# Mutating a nanobody against a Rhodobacterales sulfurtransferase

The target is a rhodanese-related sulfurtransferase from Rhodobacterales.

Target sequence: MLNFMMGRQATASRMSPQEAVTKSKNGEVIVVDVRDHNELMMTGKAEGAVHIPLSVLQMQVNPSSPDFHPALDTSKPIAVYCASGARSSMAAQVFQQHGFDEVHNIGGLGHWQMAGGNIERA

Starting nanobody, numbered sequentially along the chain: QVQLVESGGGLVQAGGSLRLSCAASGNIASVYRVGWYRQTPGSQRELVATIQIKGGKVAGNTNYVDSVKGRFTISGDNAKNTVYLQMSSLKPEDTAVYYCNLSEWDADTSRVYGYWGQGTQVTVSS

Computed backbone of the complex, before any changes:
């Protein structure tokens, strides 16, 4: 019983960075960069990614809010990344709290790059 | 800028129907979402329904608060730049001021700007 309840909280399936690159090209996943603006200016972001800094994420991922981000769609999987994975783990929880049923932490921008993902300059 | 005109409110008996309208004018090119919200005195505005706008046209993606699912329908008429809320099987609990909201995305600031109508009273008598 306890294992079932704990596992229910972590219902997001594990999508590899390689899967995220492929699915993003096909429009099958929304890739989200939750880093700060300055980090994007230094490195660029994953090609096609939606940029929503962690600091405003609560505001912009709530479908009931008038501030809901225009690029988000609750019917699609979310693949979230940051610099190394810590902020994107927090971000994944925020998405799940607002009705996104399939949310994946794919680590950092480096994982995206190593998987063959393209970088888009700001 | 954008102007909103809401209409269709009024007094109706429980079980009855009303259709609210929200007509938009001005530059709506960056509007991506229209919502209906409602408010009773002393409470925060509550989401009722939303409809997605893409390229200035109704995209068909809708969302509803649980308490109105199956009774209310949000829809749009692209030719008239108008969004409707069809309300059926009305209950006294639906009594509120209903507000239309348009959400506009500003890519330069990465902010959402909202436009709100004046509100239209819906009163459901038992």
């Amino acid at each position: 019983m306890l294992n079932f309840m704990m596992g229910r909280q972590a219902t997001a399936s594990r999508m590899s960075p390689q899967e995220a690159v492929t699915k993003s090209k096909n429009g099958e996943v929304i890739v989200v960069d939750v880093r700060d603006h300055n980090e994007l200016m230094m490195t660029g972001k994953a090609e096609g990614a939606v940029h929503i800094p962690l600091s405003v994420l609560q505001m912009q991922v709530n479908p009931s809010s008038p501030d809901f981000h225009p690029a988000l769609d609750t019917s699609k999987p979310i693949a979230v990344y940051c610099a190394s994975g810590a902020r994107s783990s927090m971000a994944a929880q925020v998405f799940q709290q607002h009705g996104f049923d399939e949310v994946h932490n794919i680590g950092g921008l480096g994982h995206w790059q190593m998987a063959g993902g393209n970088i888009e300059r700001a | 800028q954008v102007q909103l005109v809401e209409s269709g409110g009024g007094l109706v008996q429980a079980g009855g129907s009303l259709r609210l309208s929200c007509a938009a004018s001005g530059n709506i090119a960056s509007v991506y979402r229209v919502g209906w919200y409602r408010q009773t005195p002393g409470s925060q505005r509550e989401l009722v329904a939303t409809i997605q706008i893409k390229g200035g046209k109704v995209a068909g993606n809708t969302n509803y608060v649980d308490s109105v699912k199956g009774r209310f329908t949000i829809s749009g008429d692209n030719a008239k730049n108008t969004v409707y809320l069809q309300m059926s099987s009305l209950k006294p609990e639906d009594t509120a001021v209903y507000y239309c909201n348009l959400s506009e995305w500003d890519a330069d600031t990465s902010r959402v700007y909202g436009y709100w109508g004046q509100g239209t009273q819906v009163t459901v008598s038992s």

All structures and binding outcomes here are computed predictions, with no experimental measurements behind them.

## Step 1: Y32Q/R33M/W105L

Predicted binding after Y32Q/R33M/W105L is greatly reduced. In the parent sequence, Tyr32 hydrogen-bonds to the backbone of target Phe68 and lies against Phe68 and Pro70. Binder Arg33 bonds to the backbone of target Pro63 and Ser65 and also touches Phe68, while binder Trp105 rests on target His69 and Pro70.

The variant has no reliable docking arrangement. Losing two aromatic rings and a strong hydrogen-bond donor could explain this, but their effects cannot be separated.

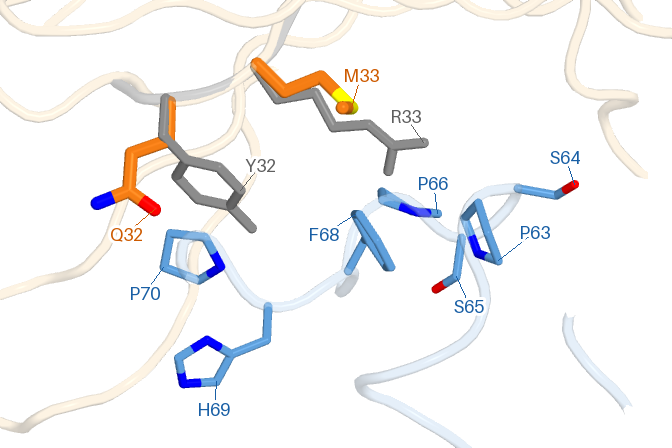
R33M and Y32Q, overlaid on the earlier pose near target Pro63, Ser65, Phe68 and Pro70, with old side chains gray, new ones orange and target residues blue. These views use one predicted model apiece and draw its polar contacts as dashes; the text counts only contacts that most of the models share.

## Step 2: G114N

With G114N introduced, predicted affinity rises. Gly114, in the binder's CDR3, has no side chain and makes no lasting contact. Asparagine sits against target Pro66 and hydrogen-bonds both to its backbone and to target Asp67.

A neutral amide can donate hydrogen bonds beside an acid without being repelled. That gain appears to outweigh a lost bond between binder Tyr37 and the backbone of target Ser64. G114N joins the parent sequence.

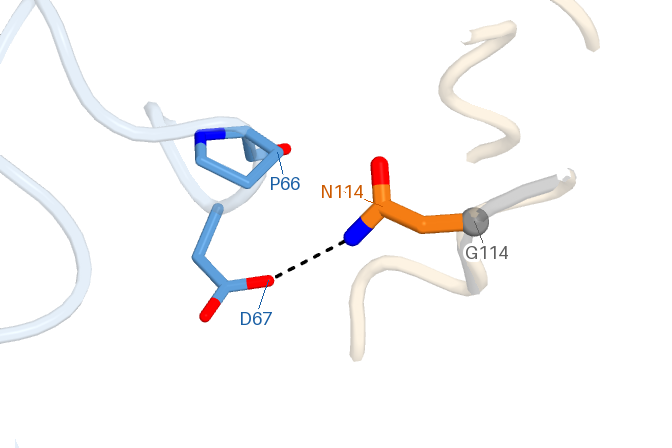
G114N beside target Pro66 and Asp67.

## Step 3: N101G/S103T/V112R

In the N101G/S103T/V112R variant, modelled recognition of the target is far poorer than in the parent sequence. Among these CDR3 residues, Asn101 only grazes target Pro66, Ser103 bonds to that proline's backbone, and Val112 leans on target Asp67.

The model cannot place the variant with confidence. Arginine might seem a natural partner for Asp67, but any benefit fails to rescue this combination.

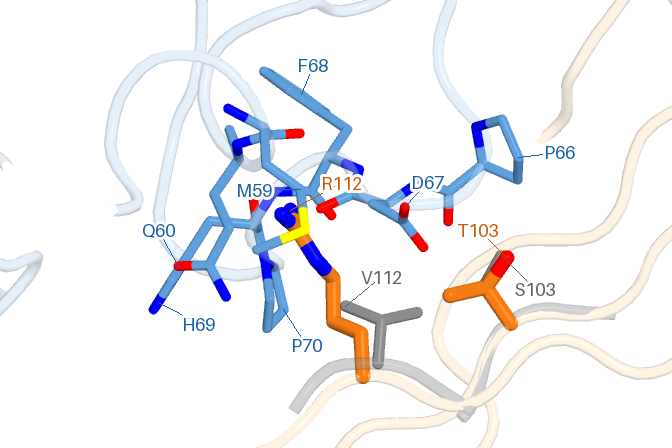
V112R and S103T, overlaid on the earlier pose near target Pro66 and Asp67.

## Step 4: R33F

Predicted affinity for the R33F variant goes down sharply, and no dependable pose remains. Phenylalanine could in principle stack on target Phe68, but it cannot replace the hydrogen bonds from binder Arg33 to the backbone of target Pro63 and Ser65. This single mutation suggests that bulk alone is insufficient at this CDR1 position.

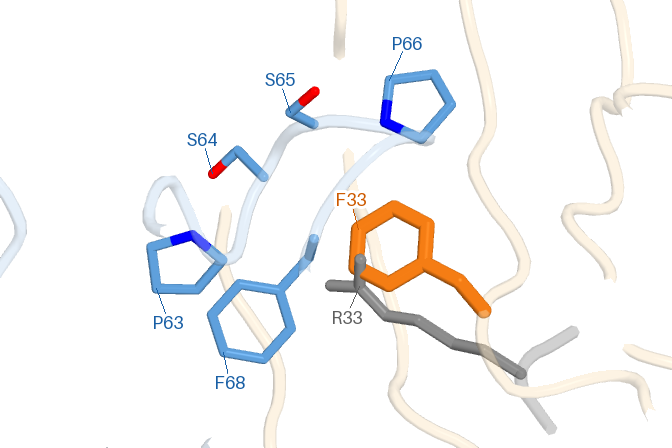
R33F near target Pro63, Ser65 and Phe68.

## Step 5: N114D

Modelling suggests that, upon N114D, the binder loses much of its affinity and no longer docks convincingly. Aspartate has nearly the shape of asparagine, but it lacks the amide hydrogens available for bonding to target Pro66 and Asp67. It also brings a negative charge toward Asp67, so repulsion probably adds to the loss.

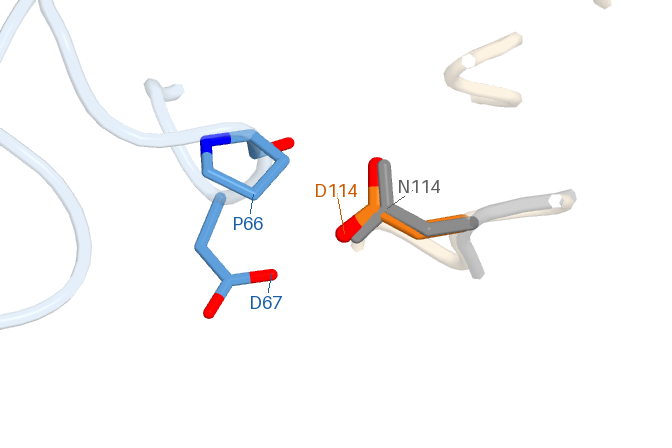
N114D, overlaid on the earlier pose beside target Pro66 and Asp67.

## Step 6: S103V

If S103V is tested, it is expected to come out far behind the parent sequence. Valine removes the hydroxyl of binder Ser103, which bonds to the backbone of target Pro66, and the pose becomes uncertain. Crowding by the branched side chain may also matter. That would fit the threonine in step 3, although other mutations accompany it there.

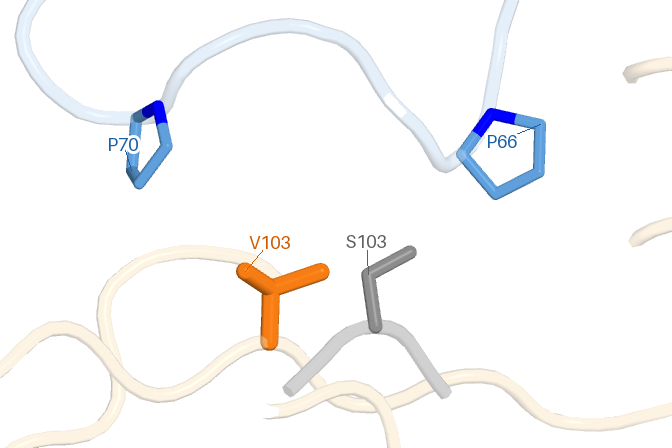
S103V near target Pro66 and Pro70.

## Step 7: R33S

Predicted binding after R33S is much weaker, with no trustworthy pose. Serine can donate a hydrogen bond, but it is probably too short to reach the backbone of target Pro63 and Ser65 or to cover Phe68 as arginine does. Polarity alone seems no more adequate than bulk.

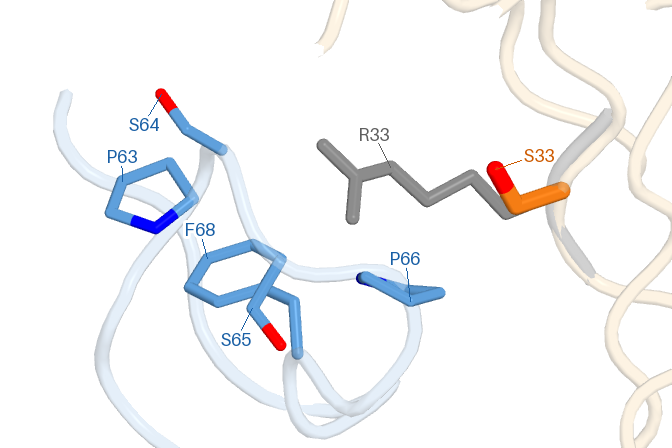
R33S, overlaid on the earlier pose near target Pro63, Ser65 and Phe68.

## Step 8: A29F/V31I/S110G

With A29F/V31I/S110G introduced, predicted affinity rises greatly, and the binder shifts on the target. In CDR1, Ile31 now presses against target Ala71, where the shorter valine had no stable contact. Binder position 29 has no consistent contact as either alanine or phenylalanine. In CDR3, the backbone bond from Ser110 to target Gln60 disappears with the change to glycine.

The shift also affects unmutated residues. Binder Arg33 gives up its bond to target Pro63, now bonds to the backbone of Phe68 and His69, and gains contact with Pro70. Binder Tyr32 loses its bond to Phe68 and most of its contact with Pro70.

The gain may come from this new overall fit, and no one mutation can take the credit. All three join G114N in the parent sequence.

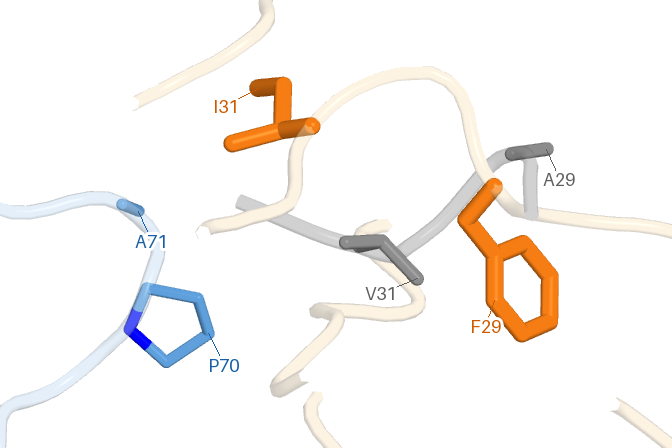
V31I and A29F near target Pro70 and Ala71, with the old binder overlaid on the new pose.

## Step 9: W105H

In the W105H variant, modelled recognition is poorer than in the parent sequence. In the shifted pose, binder Trp105 spreads across target Ala49, Val50, His69 and Ala71. Histidine keeps only the His69 contact. Its smaller, more polar ring apparently cannot cover this largely nonpolar patch.

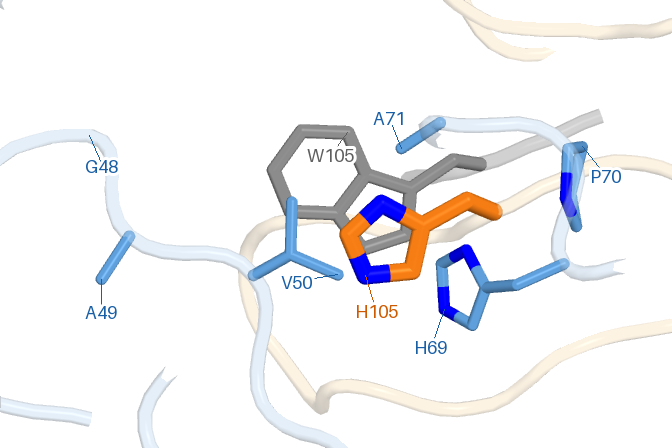
W105H near target Ala49, Val50, His69 and Ala71.

## Step 10: Y32R/R33I/W105Y

Predicted affinity for the Y32R/R33I/W105Y variant goes down steeply, and no credible pose emerges. Binder Tyr32 has little contact to lose, but isoleucine cannot make Arg33's bonds to target Phe68 and His69, and tyrosine offers less surface than Trp105. An arginine one position earlier does not rescue the combination, and individual contributions remain unresolved.

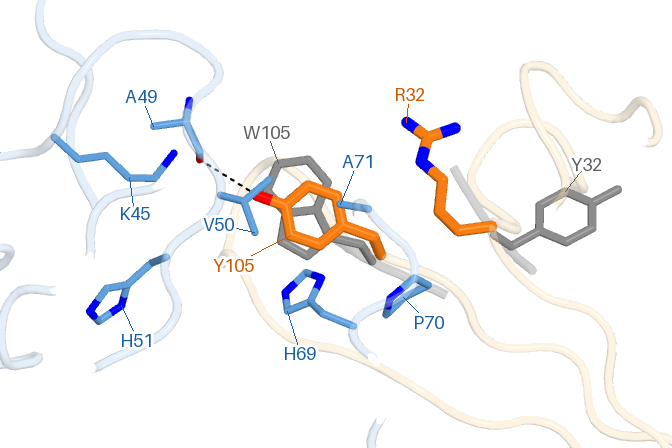
W105Y and Y32R near target Ala49, Val50, His69, Pro70 and Ala71.

## Step 11: S103M

Modelling suggests that, upon S103M, the binder loses a great deal of affinity. Binder Ser103 now sits against target Pro70. Methionine keeps that contact and adds one with target Asp67, so the contacts alone do not explain the drop. A long nonpolar side chain may crowd the site or shield the aspartate from water.

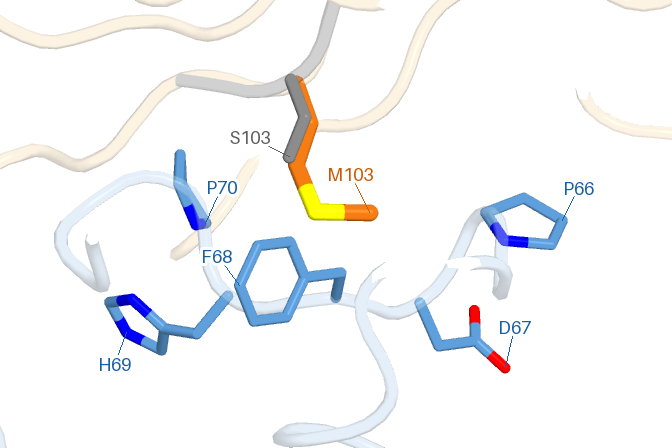
S103M near target Asp67 and Pro70.

## Step 12: Y32Q/R33N/V112R

If Y32Q/R33N/V112R is tested, it is expected to fall well behind the parent sequence. Besides replacing the lightly engaged Tyr32, it shortens binder Arg33 to an amide and puts a long, charged side chain where binder Val112 fits against target His69 and Pro70. The variant finds no secure pose. Either of the last two changes could be responsible, but this step isolates neither.

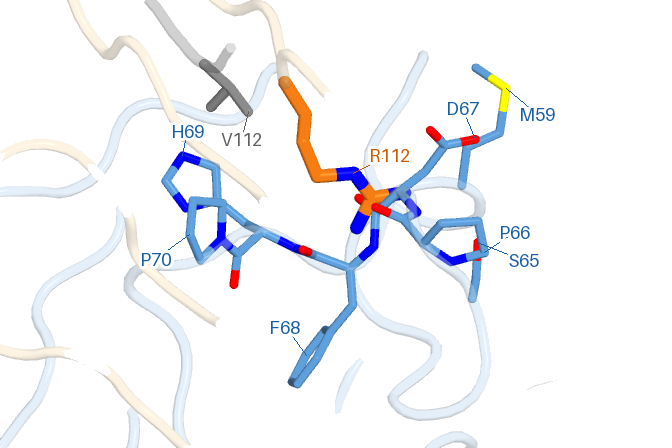
V112R, overlaid on the earlier pose near target His69 and Pro70.

## Step 13: R33T

Predicted binding after R33T is greatly reduced, and the docking becomes unreliable. Threonine probably lacks the reach to bond to the backbone of target Phe68 and His69 while lying along Phe68 and Pro70. Arginine therefore appears important in the shifted pose too.

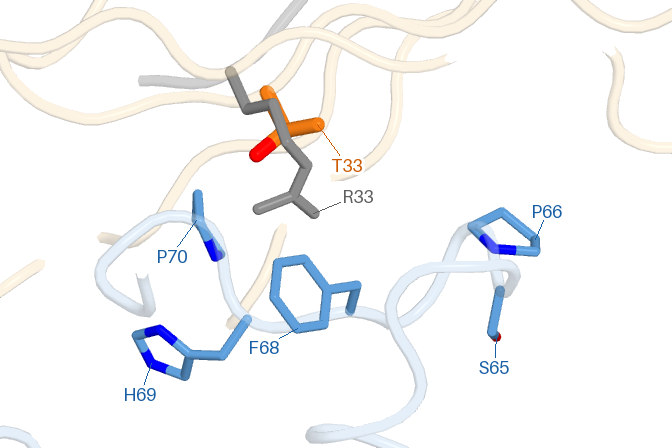
R33T, overlaid on the earlier pose near target Phe68, His69 and Pro70.

## Step 14: Y32H

With Y32H introduced, predicted affinity holds roughly steady. Both tyrosine and histidine merely brush target Pro70, so there is probably little to gain or lose by exchanging these rings. The parent sequence keeps Tyr32.

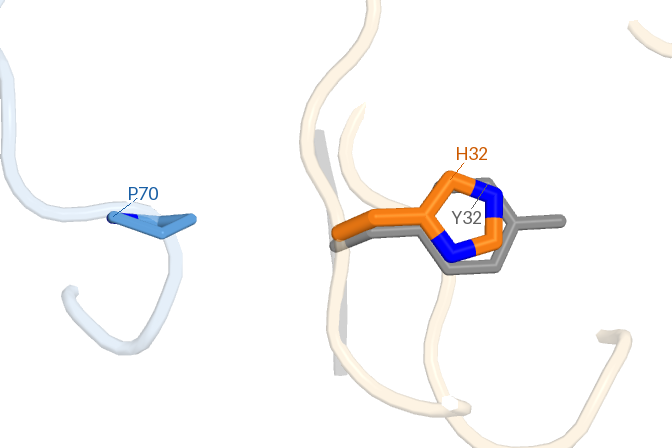
Y32H beside target Pro70.

## Step 15: Q52M

In the Q52M variant, modelled recognition is far poorer than in the parent sequence, with no well-defined pose. Gln52, in the binder's CDR2, hydrogen-bonds to the backbone of target Pro70 and Leu72. Methionine is similar in size but has no amide, which points to those bonds as the likely reason for the loss.

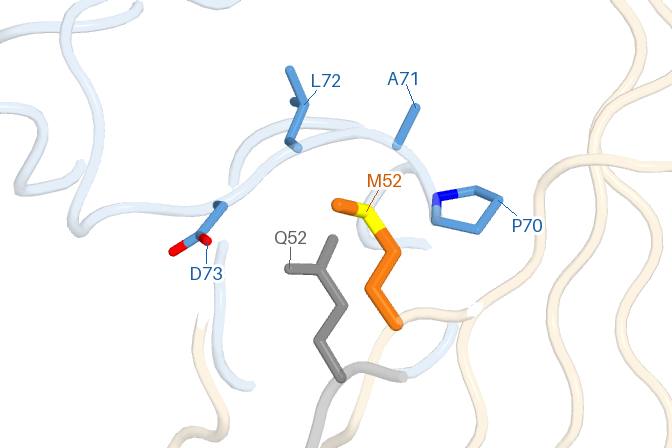
Q52M near target Pro70 and Leu72.

## The final design and what the target wants

The best design is the parent sequence from step 8, carrying A29F/V31I/S110G/G114N. It has a confidently modelled interface and is predicted to bind far better than the starting nanobody.

Final sequence: QVQLVESGGGLVQAGGSLRLSCAASGNIFSIYRVGWYRQTPGSQRELVATIQIKGGKVAGNTNYVDSVKGRFTISGDNAKNTVYLQMSSLKPEDTAVYYCNLSEWDADTGRVYNYWGQGTQVTVSS

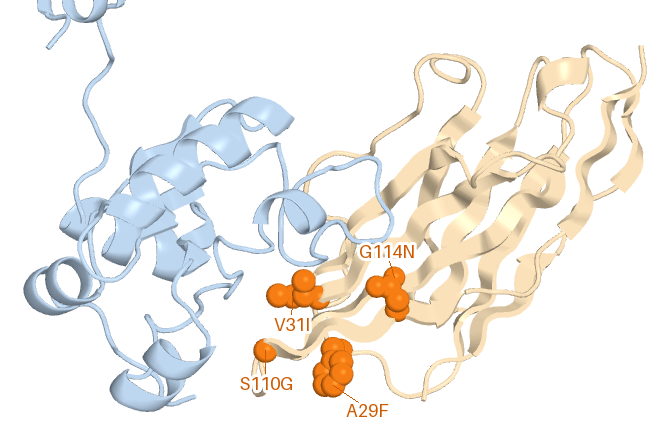
The final complex, with the target pale blue, the binder pale orange and side chains that differ from the start as orange spheres.

The predictions favor a binder that hydrogen-bonds to the exposed backbone of the target loop running from Pro63 to Lys76. Binder Arg33 supplies a long donor for target Phe68 and His69, and binder Gln52 an amide for Pro70 and Leu72. Binder Gly60 and Asn61 add backbone bonds to target Asp73, and Asn61 also bonds to Thr74, although neither position is varied here.

Around these bonds, the models favor close packing. Binder Trp105 provides a broad ring over target Ala49, Val50, His69 and Ala71, while binder Ile31, Val112 and the small Ser103 fit around target His69, Pro70 and Ala71. In the framework, Tyr37 and Trp116 lie against target Pro66, and Leu47 against Ser64. Asparagine is favored at binder position 114 in the earlier pose, though it is not among the final contacts.

The predictions argue against short or nonpolar replacements for binder Arg33, removing the amide of Gln52, a smaller ring at 105, larger nonpolar residues at 103, and an acid facing target Asp67. Binder position 32 tolerates histidine in the final pose. Binder Lys54 remains close to target Lys76, a possible repulsion that no step examines.